A tyrosine sits in the middle of this site, in a loop where it follows an aspartate and a glutamate and precedes an arginine, so a binder meets an aromatic ring with opposite charges on either side. The target is a Streptomyces protein of peptidase inhibitor family I36 (possibly one domain of it), and the binder is a 125-residue nanobody. All structures and binding effects here are computed, not measured, and they may be mistaken.

Target: MRKSLFATAVAAAATAAVLLPTGPAASSPARPSATCAIDHFCLYENANGTGRRGSYMKGTDDVKRQGLRAARSAWNRTNQYWCVWSQDEYRGTKVIVQPNEGLKNLGGAYRSALPASSIRC

Starting nanobody: QVQLVETGGGLVQTGGSLRLSCKASGRGFSIVSMGWFRQAPGKERDFVAKIFWRFGVTTYADSVKGRFTISRDNASNMVYLLMNNLKPEDTAVYYCAAKVILPGSRNPDDPKDYWGQGTQVTVSS

Numbering runs sequentially along each chain, with no antibody scheme applied. Edits are always to the binder, and each variant is built on and compared with the best design so far. At first that is the starting nanobody, which the model cannot place reliably on the target.

If Asp109Tyr is engineered into CDR3, the target is predicted to find the binder a looser partner. A small acid becomes a bulky, neutral ring. Neither version docks convincingly, so there are no trustworthy contacts to explain the drop, and the edit is left behind.

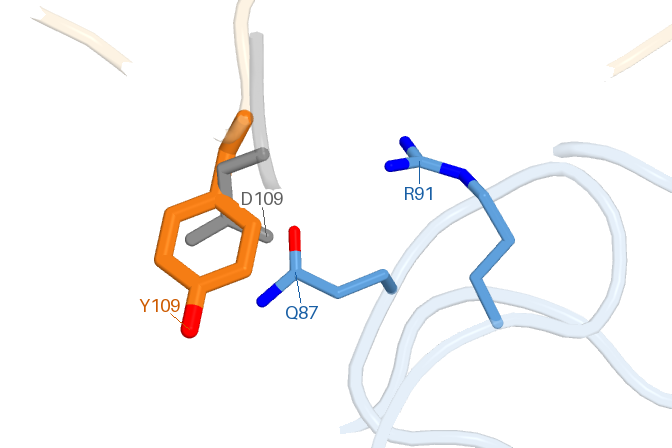
Asp109Tyr with target Gln87 and Arg91; in the close-ups the old side chain is gray, the new one orange and the target's residues blue. These views use one predicted model apiece and draw its polar contacts as dashes; the discussion ignores those that don't recur across predictions.

The model says Pro111Glu, also in CDR3, weakens the interface. Replacing proline frees the backbone and adds a negative charge, but the placement is uncertain both before and after, so I can't say whether either matters. Pro111 stays.

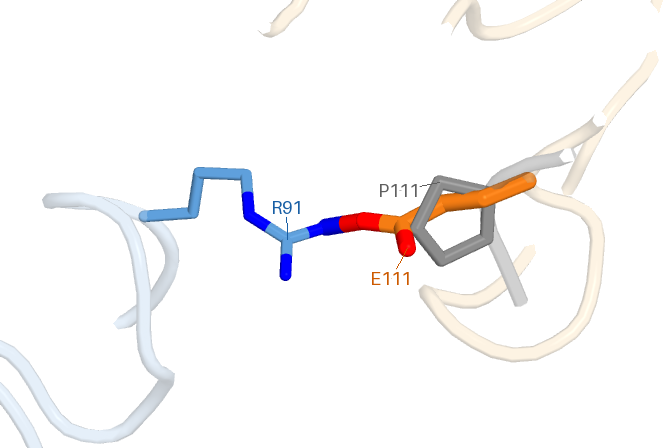
Pro111Glu with target Arg91.

Asp109Glu appears inconsequential for predicted binding. The charge is preserved and reaches one methylene farther, and Glu109 forms a salt bridge with the target's Arg111, where the aspartate had no dependable placement. An attractive ion pair does not automatically make a better design, and the starting sequence remains the reference.

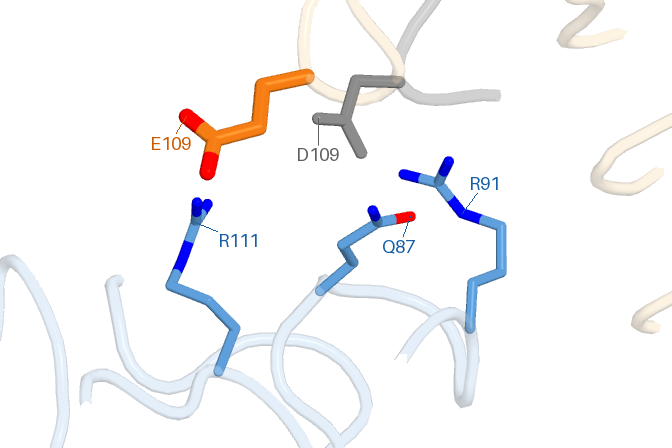
Asp109Glu with target Gln87, Arg91 and Arg111.

When introduced into CDR3, Lys99Arg improves predicted binding. The lysine version has no settled position on the target, whereas Arg99 forms salt bridges with the target's Asp88 and Glu89 and lies against Glu89. Both side chains are positive, so the likely advantage is the broad, flat guanidinium group, which can donate hydrogen bonds to neighboring carboxylates at once. That apparently outweighs having the target's positive Arg91 close by. This becomes the best design so far.

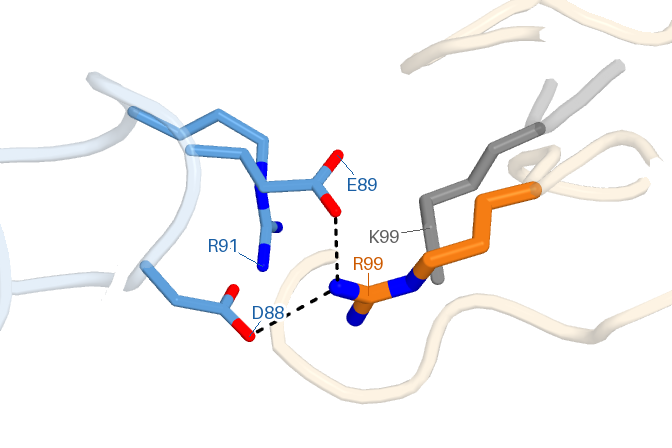
Lys99Arg with target Asp88, Glu89 and Arg91.

Probably, Val32Ile in CDR1 leaves the binder holding the target about as tightly in the model. Valine rests against the target's Glu89 and Arg91, and isoleucine does the same, although the binder shifts a little. The extra carbon finds no new partner, so Val32 is retained.

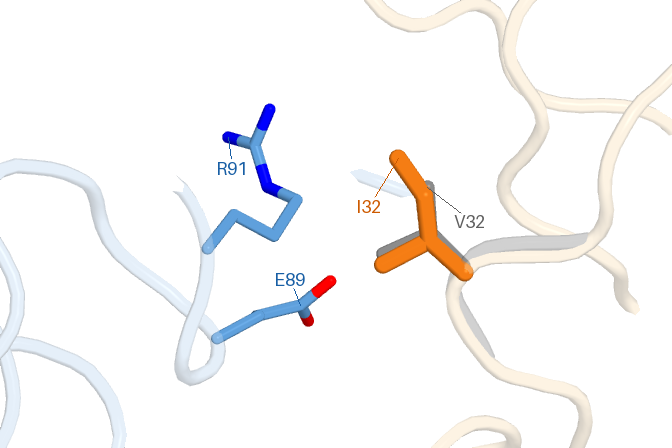
Val32Ile with target Glu89 and Arg91, the old binder overlaid on the new pose.

If Asp109Tyr is engineered into the Arg99 design, the target is expected to find it a far looser partner. This time we can see what is given up: Asp109 nestles against the target's Gln87 and hydrogen-bonds to it. With tyrosine, the model loses track of where the binder belongs. A compact carboxylate is a good acceptor for a glutamine amide, and a large ring presumably cannot reproduce that geometry. Asp109 stays.

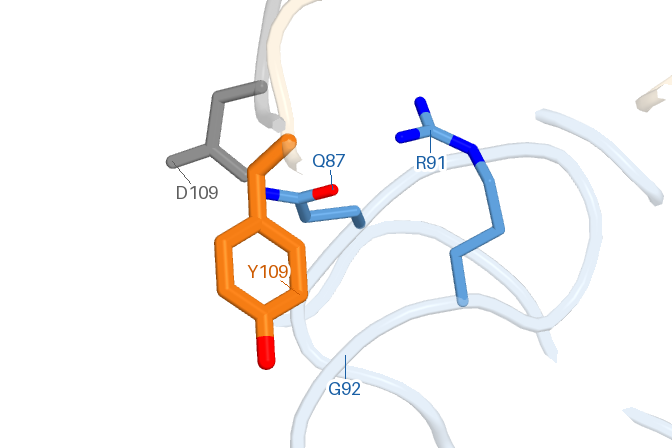
Asp109Tyr with target Gln87, Arg91 and Gly92.

The model says Phe52Val+Pro111Trp, in CDR2 and CDR3 respectively, leaves the interface about as strong as before. Phe52 lies against the target's Asp61, Glu89 and Tyr90, and the smaller valine keeps Glu89 and Tyr90. Pro111 only grazes the target's Arg91, while Trp111 leans on the target's Ser4. As the binder shifts, its Val57 meets Tyr90 and its Arg99 loses the snug fit against Glu89. The edits could each be neutral or could cancel out, and neither is kept.

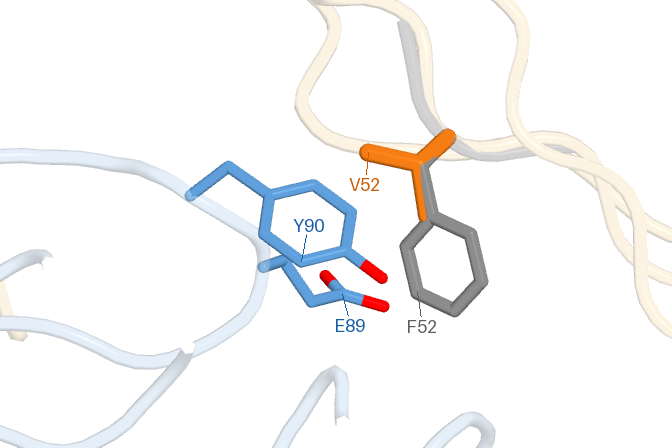
Phe52Val with target Glu89 and Tyr90, the old binder overlaid on the new pose.

Pro111Val appears to make no real difference to computed binding. Valine brushes the target's Arg91 as lightly as proline does, which suggests that the proline ring is not essential and that a similarly small, nonpolar residue will do. The best design so far is unchanged.

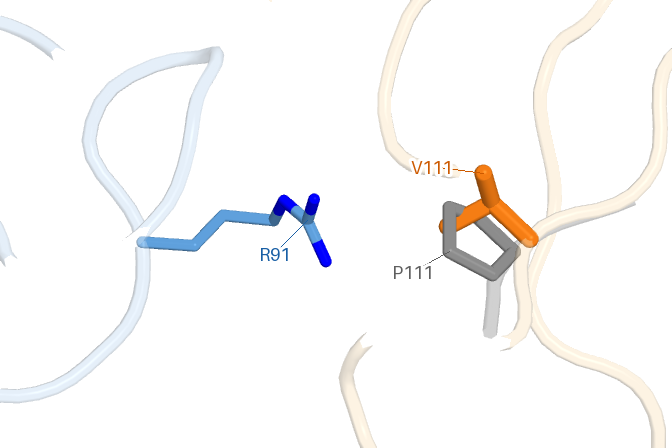
Pro111Val with target Arg91.

When introduced into this binder, Phe52Trp severely impairs predicted binding. The phenyl ring fits against the target's Asp61, Glu89 and Tyr90, but with the larger indole no reliable complex emerges. My reading is that the space is already full, which agrees with valine being tolerated here in the paired variant. Tryptophan is discarded.

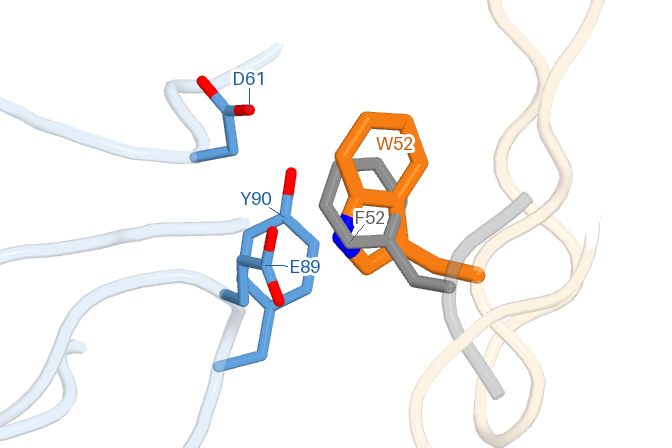
Phe52Trp with target Asp61, Glu89 and Tyr90.

Probably, Pro103Arg+Asp109Gly, both in CDR3, leaves the binder attached less tightly, according to the prediction. Pro103 has no persistent contact with the target, Asp109 has its hydrogen bond to the target's Gln87, and the variant's docking is uncertain. Glycine cannot make that side-chain bond, but removing a proline and adding a charge could also unsettle the loop, so the blame cannot be assigned. Both edits are dropped.

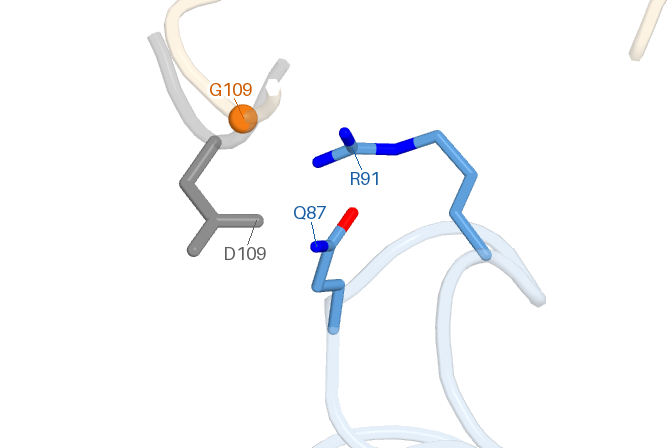
Asp109Gly with target Gln87 and Arg91, the variant overlaid on the earlier design's pose.

If Arg99His is engineered into this binder, the target is predicted to find it a much looser partner. Arginine's salt bridges to the target's Asp88 and Glu89 give way to a binder with no clear placement. Histidine is shorter and mostly uncharged at neutral pH. Taken with the lysine result, this suggests that the position needs arginine's reach and shape as well as its charge, and Arg99 stays.

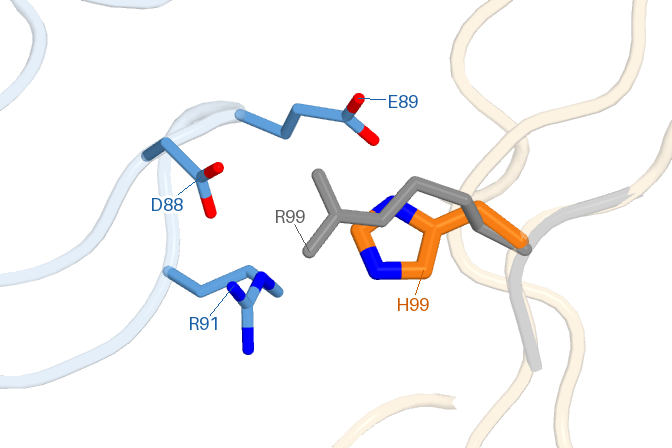
Arg99His with target Asp88, Glu89 and Arg91, the variant overlaid on the earlier design's pose.

The model says Arg54Thr in CDR2 greatly weakens the interface. Arg54 hydrogen-bonds to the backbone of the target's Tyr90, and the threonine variant cannot be docked with any certainty. Threonine can donate a hydrogen bond too, but is likely too short to deliver this one. Arg54 is retained.

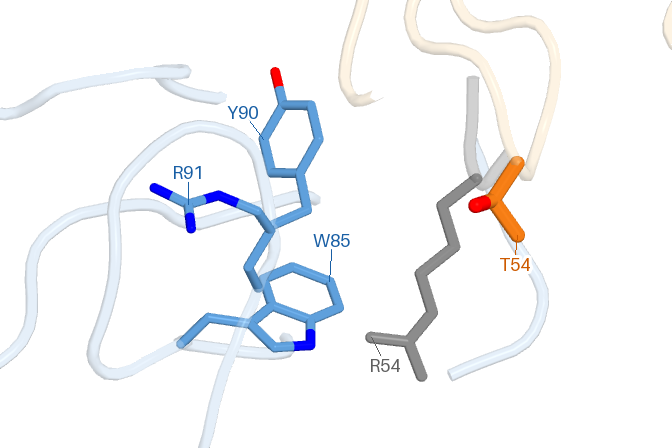
Arg54Thr with target Trp85, Tyr90 and Arg91, the variant overlaid on the earlier design's pose.

Phe52Asn appears highly beneficial to predicted binding. Of phenylalanine's partners on the target, Asp61, Glu89 and Tyr90, asparagine keeps only Tyr90. The binder shifts, its Val57 settles against the target's Tyr90 and Leu114, and Arg99 loses its close packing with Glu89.

I infer that removing the ring lets CDR2 seat better, consistent with the tryptophan result. Size may not be everything, since the valine variant also brought Val57 to Tyr90 without a gain, albeit with a second edit present. A polar amide may simply be more comfortable near the target's acids. This is now the best design so far, carrying Asn52 and Arg99.

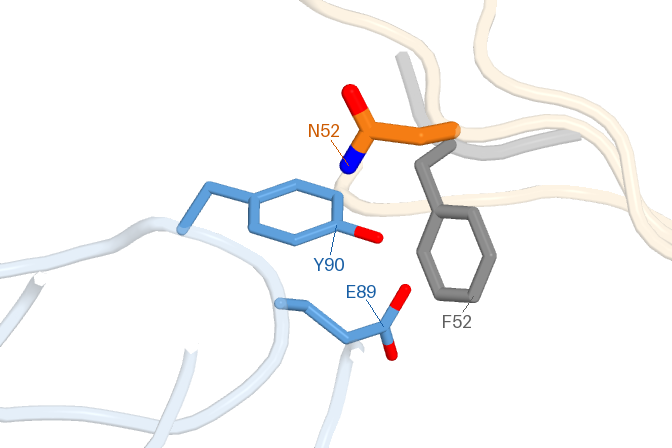
Phe52Asn with target Glu89 and Tyr90, the old binder overlaid on the new pose.

When introduced into CDR2, Lys50His sharply impairs modelled binding. Lys50 forms salt bridges with the target's Asp61 and Glu89 and touches its Phe6, despite the like charge of target Arg65 nearby. Histidine manages just a hydrogen bond to Glu89, and the binder moves. A short, largely neutral ring seems a poor substitute for a flexible cation that can sit between acids, so Lys50 stays.

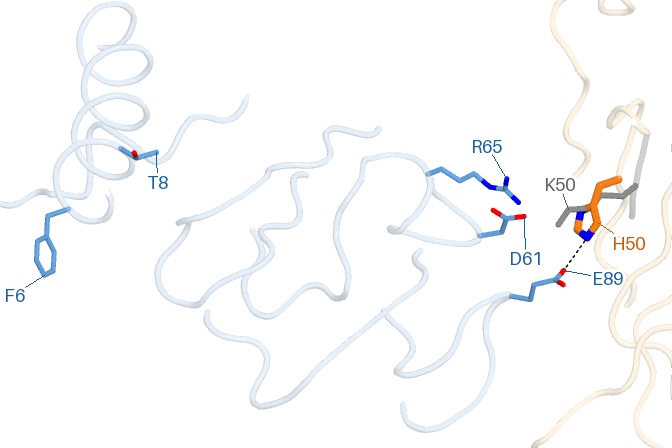
Lys50His with target Phe6, Asp61, Arg65 and Glu89.

Probably, Phe55Gly+Ala98Phe, in CDR2 and CDR3 respectively, leaves the binder gripping far less tightly in the model. Phe55 covers the target's Trp85, Tyr90 and Ile119, while Ala98 just skims its Leu5 and Phe6. Afterward, neither position keeps a lasting contact and the binder adopts a different pose altogether. Uncovering that hydrophobic patch is the obvious suspect, but new bulk at the base of CDR3 could also distort the loop. The pair is rejected without our knowing which matters more.

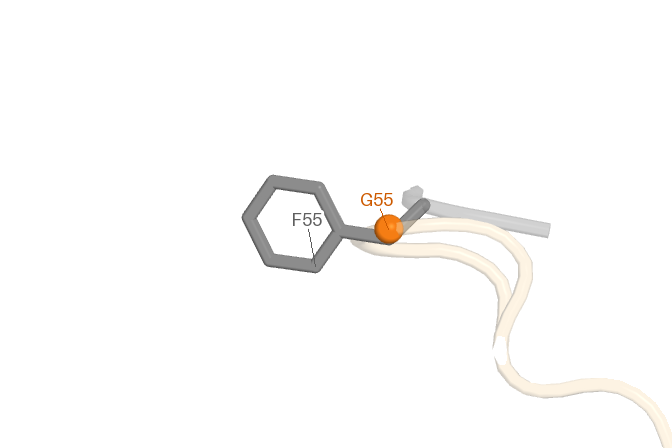
Phe55Gly, with the old binder overlaid on the new pose and no target residue near enough to draw.

If Ala97Ile is engineered into the start of CDR3, the target is expected to find the binder an essentially unchanged partner. Alanine's contact with the target's Leu5 disappears, and the binder's Pro108 gains a backbone hydrogen bond to target Arg91. Either these balance or neither counts for much. Ala97 remains.

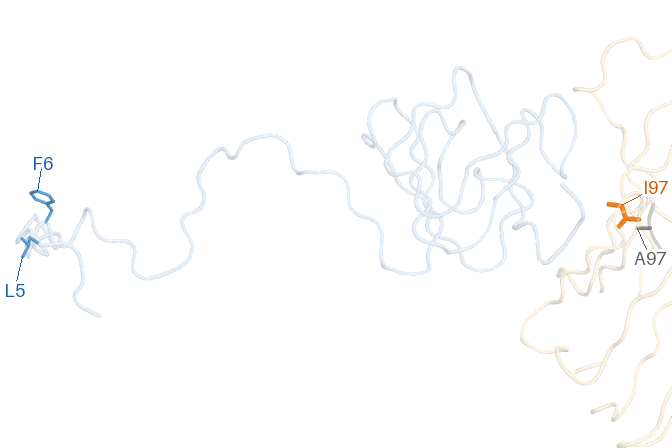
Ala97Ile with target Leu5 and Phe6.

The model says Lys50Ser weakens the interface badly. Serine has neither the charge nor the length for lysine's salt bridges to the target's Asp61 and Glu89, and the complex is no longer well defined. Histidine and serine thus point the same way: hydrogen-bonding ability alone seems insufficient here. Lys50 is kept.

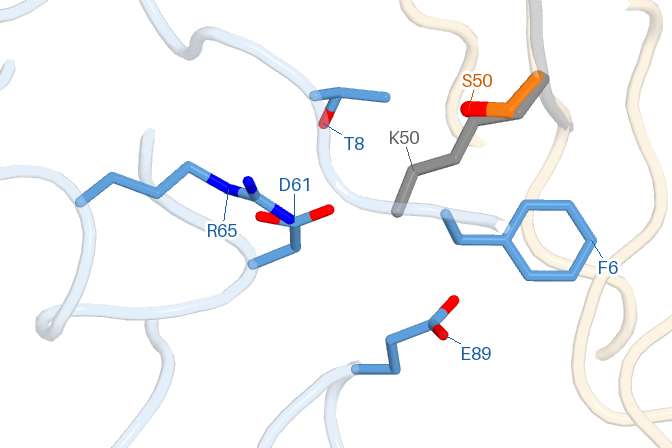
Lys50Ser with target Phe6, Asp61, Arg65 and Glu89, the variant overlaid on the earlier design's pose.

Ser105Ile+Asp113Val, both in CDR3, appears beneficial to predicted binding. Position 105 makes no consistent contact before or after, and Asp113's faint touch on the target's Leu5 and Phe6 vanishes with valine. The gains come elsewhere: the binder shifts, and its Asn107 and Pro108 form backbone hydrogen bonds with the target's Gln87 and Arg91, respectively. The branched side chains may favor a loop shape that presents this backbone well, though the Pro108 bond also arose with Ala97Ile and brought no net gain. Neither edit can be credited alone, and both are carried forward.

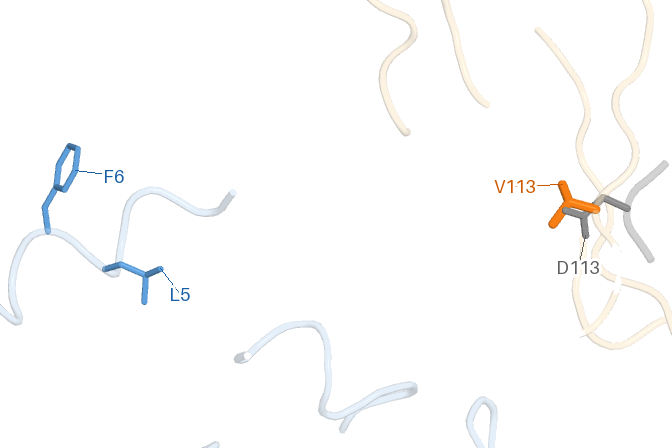
Asp113Val with target Leu5 and Phe6.

The overall best design is therefore Phe52Asn+Lys99Arg+Ser105Ile+Asp113Val. It is predicted to bind far better than the start, and the model is confident about its interface.

Final nanobody: QVQLVETGGGLVQTGGSLRLSCKASGRGFSIVSMGWFRQAPGKERDFVAKINWRFGVTTYADSVKGRFTISRDNASNMVYLLMNNLKPEDTAVYYCAARVILPGIRNPDDPKVYWGQGTQVTVSS

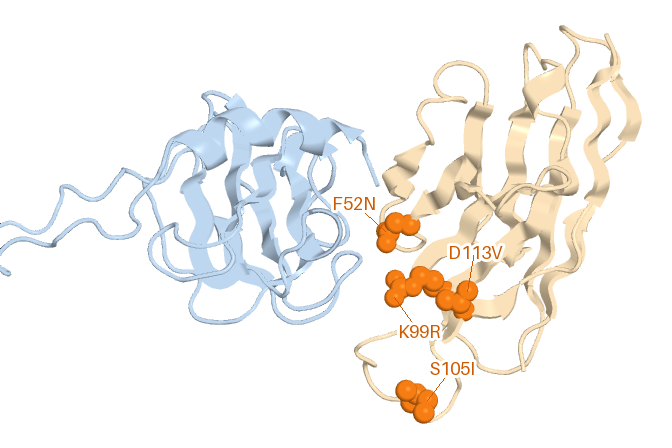
The final complex, with the target pale blue, the binder pale orange and side chains that differ from the start as orange spheres.

For this target, the predictions favor long, positive side chains facing its acids: lysine at binder position 50 for Asp61 and Glu89, and arginine at 99 for Asp88 and Glu89. The binder's Ser33 adds a hydrogen bond to Glu89. Around the target's Tyr90, they favor a small, polar asparagine at 52, with hydrophobic cover from Phe55 toward target Trp85 and Ile119 and from Val57 toward target Leu114, although these two were never tested alone. Arg54 is worth keeping, even though its earlier hydrogen bond is not among the final contacts.

The target's Gln87 wants hydrogen-bond partners, supplied by the binder's Asn107, Asp109 and the Pro108 backbone, which also bonds to target Arg91. Modest nonpolar residues at 32 and 111 are enough beside that arginine. The predictions argue against short or neutral replacements at 50, 54 and 99, tryptophan at 52, tyrosine at 109 and glutamate at 111.